Biochemist: The target is lipid A 3-O-deacylase (PagL): MDSRFAVFFFILGGTDTYLNDCPSDCLQQSQAPERFHIQYGDTYFQEDDIGEEIFVSYDLPKRYGAVQPTFGASLTTDDDFWVGAGGKWSTERISDSPIFIELSLMPGVYFNGDGPDLGFPLQWRGSLGAGVNFGDTGSISVFFDHRSNANATEVNPGIETVSIRLSYQLQ

The starting minibinder is: QLERLRALHKKNRQEIQDDFPPDHPHLNTVLQIFDAGASYYIKEVEDDLDDDDDDGEDDVEEVEMMLKIMMIVLKIQLKKHQ

How does it sit?

Structural biologist: Its second and third helices lie along a largely helical patch of the target. Acidic binder residues surround the target's Arg4, while nonpolar ones cover the target's Val7, Phe8, Leu12 and Thr15. All structures and binding effects here are predicted, not measured.

Biochemist: What does D59Q/M66L/M70Y do to the binder's third helix?

Structural biologist: It ranks worse. Originally Asp59 forms a salt bridge with target Arg4, and both methionines touch target Phe8. The variant has no reliable pose, so its contacts are unknown and no single mutation can be blamed.

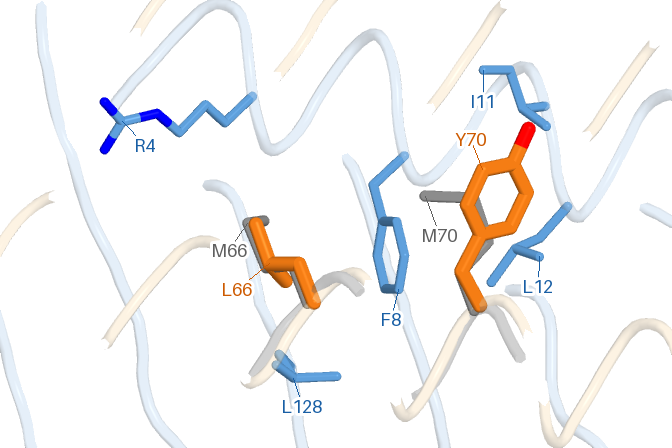
M70Y and M66L near target Arg4 and Phe8, with old side chains gray, new ones orange and target residues blue. Only one of the repeated predictions is pictured each time, with dashes for its possible hydrogen bonds; some don't hold up in repeat predictions, and the text doesn't count them.

Biochemist: And Y40D, in the second helix?

Structural biologist: That also ranks worse. Tyr40 hydrogen-bonds to target Ser3 and rests on Val7; with aspartate, the binder cannot be placed confidently. A short, charged group is probably poor cover for valine.

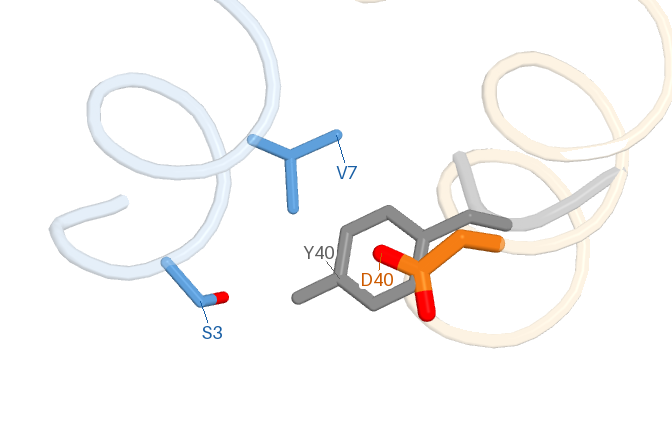
Y40D with target Ser3 and Val7.

Biochemist: What about its neighbour, with Y41F?

Structural biologist: This ranks far better and becomes the template, the design that further mutations build on. Tyr41 hydrogen-bonds to the target backbone at Arg4 and Phe8. Phenylalanine gives that up, keeps the packing against Arg4, Val7 and Phe8, and adds Ile11. Binder Val63 also reaches Arg4. Burying the hydroxyl may cost more than its hydrogen bonds repay.

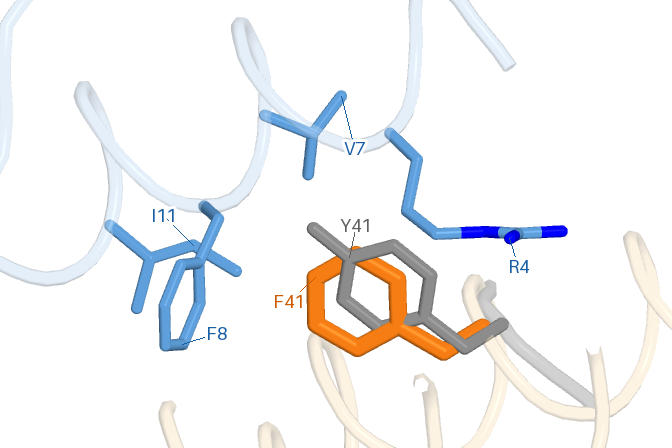
Y41F with target Arg4, Val7, Phe8 and Ile11.

Biochemist: How does Y40F/F41W/K80A fare?

Structural biologist: It ranks far worse, with no dependable pose. The mutations remove the groups that hydrogen-bond to target Ser3 and Asn20, and enlarge the ring at 41. Tryptophan might crowd that spot, but the effects cannot be separated.

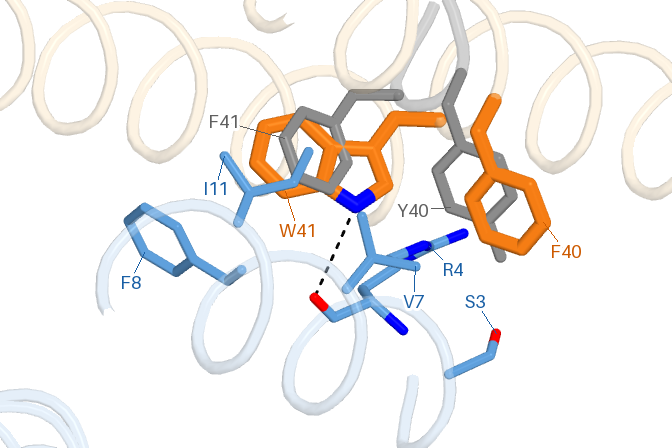
F41W and Y40F with target Ser3, Arg4, Val7, Phe8 and Ile11.

Biochemist: What happens with D48G, in the second helix?

Structural biologist: The ranking is about the same, so the template stays. Asp48's salt bridge to target Arg4 disappears, and glycine makes no lasting contact. Other acids nearby may make that bridge dispensable.

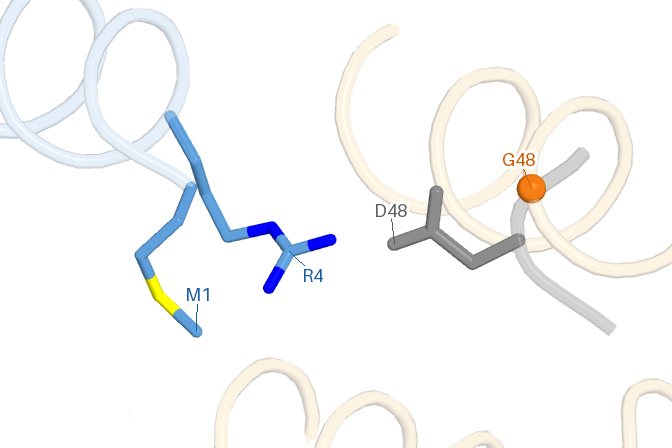
D48G with target Met1 and Arg4.

Biochemist: And I33Q/F41M/V73A?

Structural biologist: Far worse than the template. Residue 33 shifts from target Thr15 to Ile11, Met41 retains only Arg4, and Ala73 keeps Leu12 but loses Trp89. New contacts elsewhere, including binder Thr29 with target Tyr18, do not rescue it. Losing the ring's broad coverage is a plausible cause, though this step doesn't isolate it.

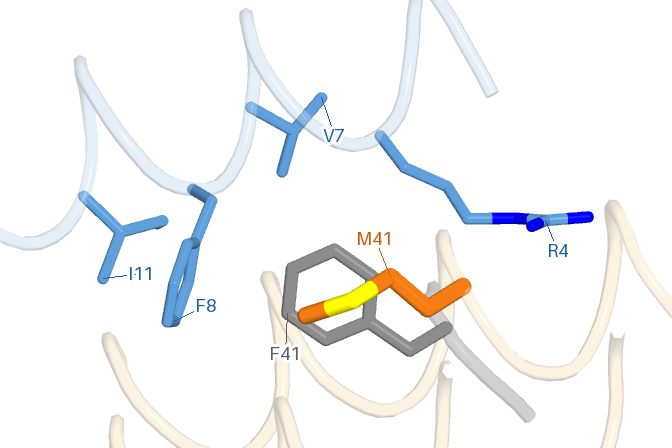
F41M with target Arg4, Val7, Phe8 and Ile11.

Biochemist: Suppose V73A comes with two loop mutations, as D54Y/D55A/V73A?

Structural biologist: That ranks about level with the template. Neither new loop residue holds a target contact, Ala73 again loses target Trp89, and binder Asp48 loses its salt bridge. Alanine seems tolerable at 73, which points toward the other mutations in the previous step.

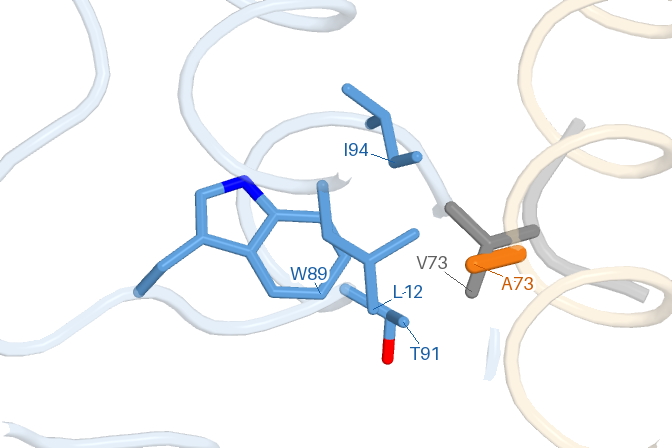
V73A with target Leu12, Trp89, Thr91 and Ile94.

Biochemist: What does I69K do, midway along the third helix?

Structural biologist: It ranks far worse. Ile69 nestles against the target's Phe8, Ile101 and Leu128, whereas lysine only grazes the first two. A charge among those nonpolar groups is probably costly, since it sheds water without gaining a partner.

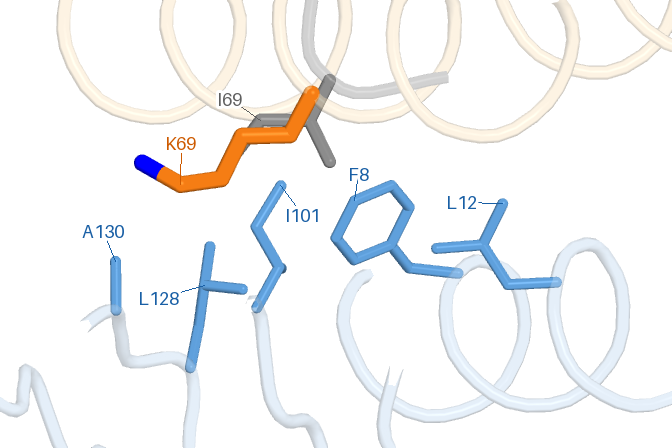
I69K with target Phe8, Leu12, Ile101, Leu128 and Ala130.

Biochemist: And V63N, earlier in that helix?

Structural biologist: The design ranks far worse here too. Valine's packing against target Arg4 becomes a hydrogen bond, but binder Phe41 loses Val7 and Ile11, and binder Glu44 loses its salt bridge. Binder Glu62 also comes near the target's like-charged Glu160. Valine apparently supports the surrounding fit in a way asparagine cannot.

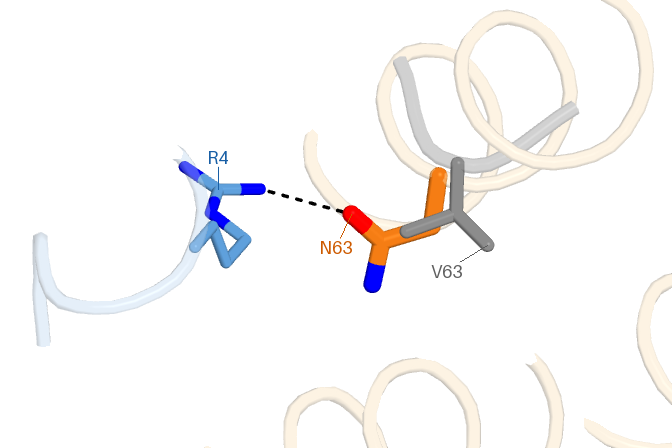
V63N with target Arg4.

Biochemist: How about I33L, in the second helix?

Structural biologist: It ranks worse. Both isomers touch target Thr15, but with leucine, binder Phe41 loses target Ile11, while binder Tyr40 gains packing on Ser3. The different branching may nudge the helix.

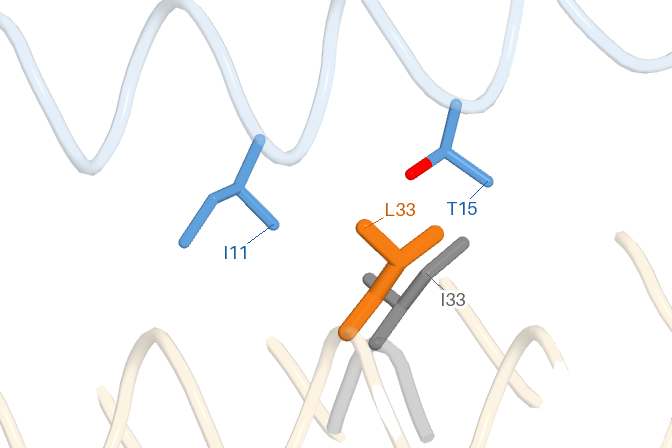
I33L with target Ile11 and Thr15.

Biochemist: What if position 73 grows, with V73H?

Structural biologist: No real change in rank. Histidine keeps the target's Leu12 and Trp89 and adds Thr15, and binder Met66 gains target Phe5. Meanwhile binder Leu74 loses Thr15 and Tyr40 loses its hydrogen bond. The gains and losses may cancel, and Val73 stays.

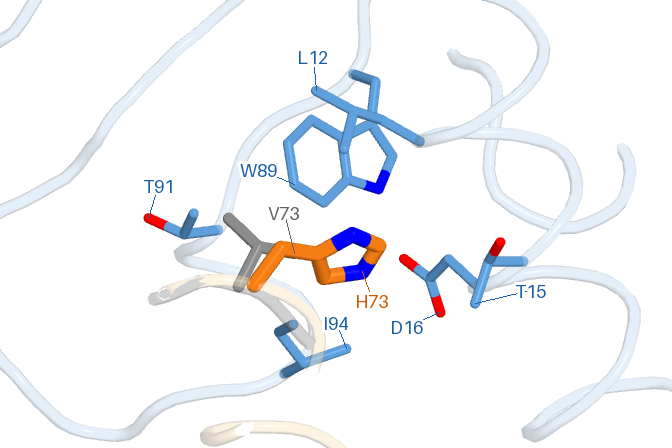
V73H with target Leu12, Thr15, Asp16, Trp89, Thr91 and Ile94.

Biochemist: And I76V, a turn further on?

Structural biologist: It ranks about the same and isn't kept. Valine still reaches target Ile94, so the extra carbon seems to matter little. Binder Met66 again picks up target Phe5.

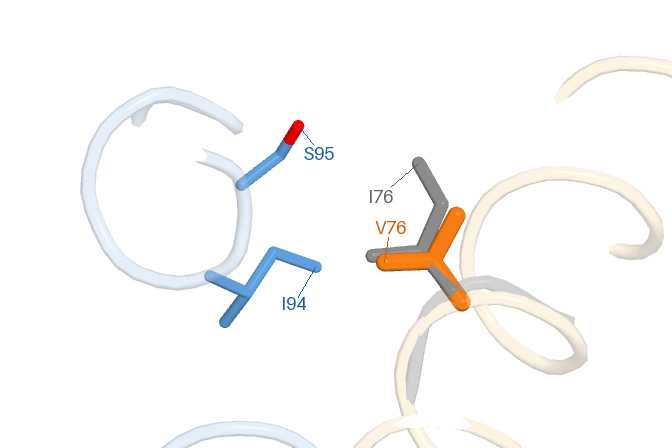
I76V with target Ile94 and Ser95.

Biochemist: What does E44S do, in the second helix?

Structural biologist: This one ranks better and becomes the template. Glu44 hydrogen-bonds to target Ser3, and both packs and forms a salt bridge with Arg4. Serine simply hydrogen-bonds to Arg4. A small neutral group may relieve crowding among the binder's acids. Binder Met66 gains target Phe5, but that also happens in steps that bring no improvement.

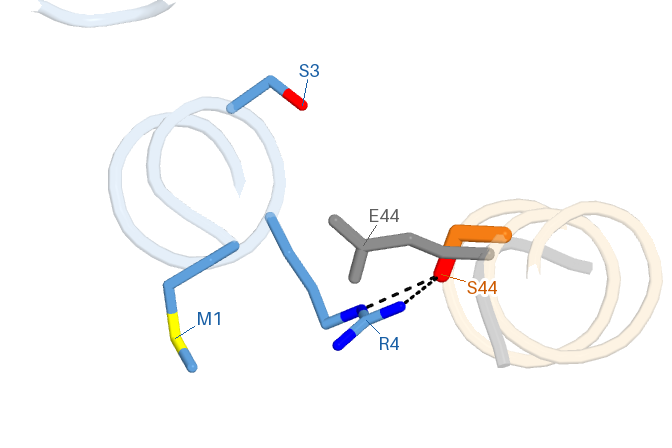
E44S with target Met1, Ser3 and Arg4.

Biochemist: Does I76V behave differently on this template?

Structural biologist: The rank again holds roughly steady. Either side chain touches target Ile94, and Ile76 remains.

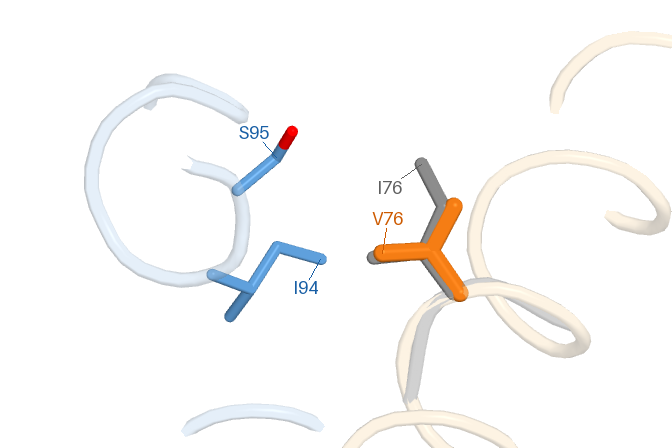
I76V with target Ile94 and Ser95.

Biochemist: And M66V, in the third helix?

Structural biologist: That ranks far worse. Methionine spans the target's Arg4, Phe5 and Phe8, while valine reaches only Phe8, and binder Met65 loses target Leu128. Added hydrogen bonds from binder Ser44 and Lys80 don't compensate. Valine is probably too short, and it also favors helices less.

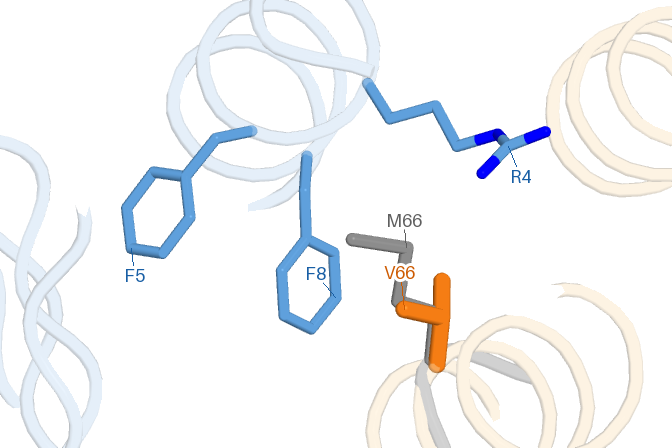
M66V with target Arg4, Phe5 and Phe8.

Biochemist: What about K10A/S39N/I76M?

Structural biologist: It ranks better, and all three mutations are kept. Positions 10 and 39, in the first and second helices, have no steady target contact before or after. Met76 retains target Ile94 and extends to Thr91. That reach could explain the gain, but the other mutations might act through the binder's fold.

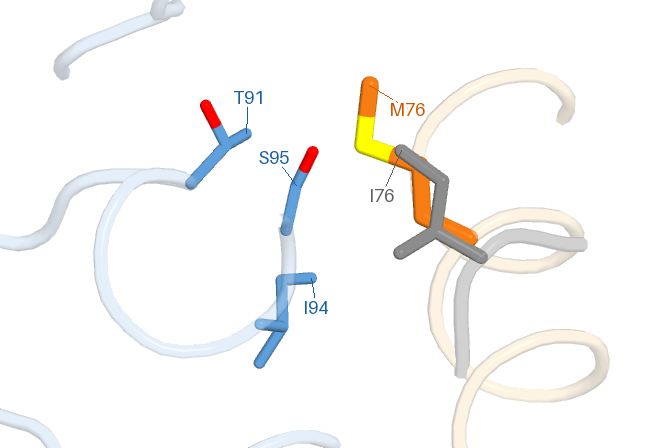
I76M with target Thr91, Ile94 and Ser95.

Biochemist: Which design is best overall?

Structural biologist: That one, carrying K10A/S39N/Y41F/E44S/I76M. It ranks far better than the start, and its predicted interface is confident: QLERLRALHAKNRQEIQDDFPPDHPHLNTVLQIFDAGANYFIKSVEDDLDDDDDDGEDDVEEVEMMLKIMMIVLKMQLKKHQ

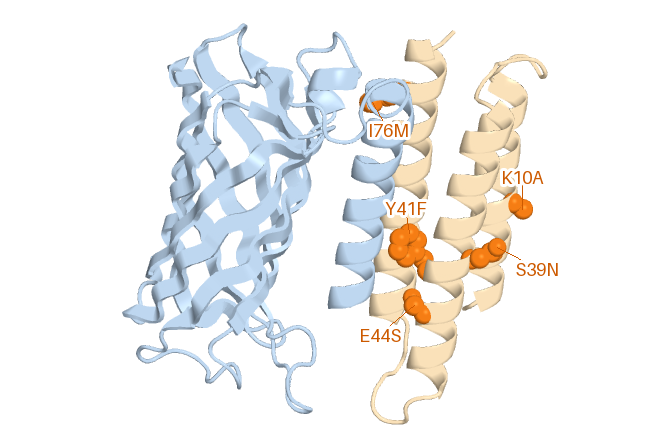
The final complex, with the target pale blue, the binder pale orange and side chains that differ from the start as orange spheres.

Biochemist: So what does this target want from a binder?

Structural biologist: The predictions favor close nonpolar packing around the target's Phe8: phenylalanine at binder position 41, a long, flexible methionine at 66 and isoleucine at 69. Isoleucine is also preferred to leucine at 33, and tyrosine to aspartate at 40.

Around target Arg4, they favor nonpolar Val63 and small, polar Ser44, with binder Asp59 and Glu62 supplying salt bridges. The bridges from positions 44 and 48 appear expendable.

At the other end, binder Gln77 and His81 hydrogen-bond to target Asn20, though neither is varied here. Positions 73 and 76 are more forgiving, with methionine at 76 a possible advantage.

Avoid charge at 69, a hydroxyl on the ring at 41, a short branched residue at 66, and trading the packing at 63 for a hydrogen bond.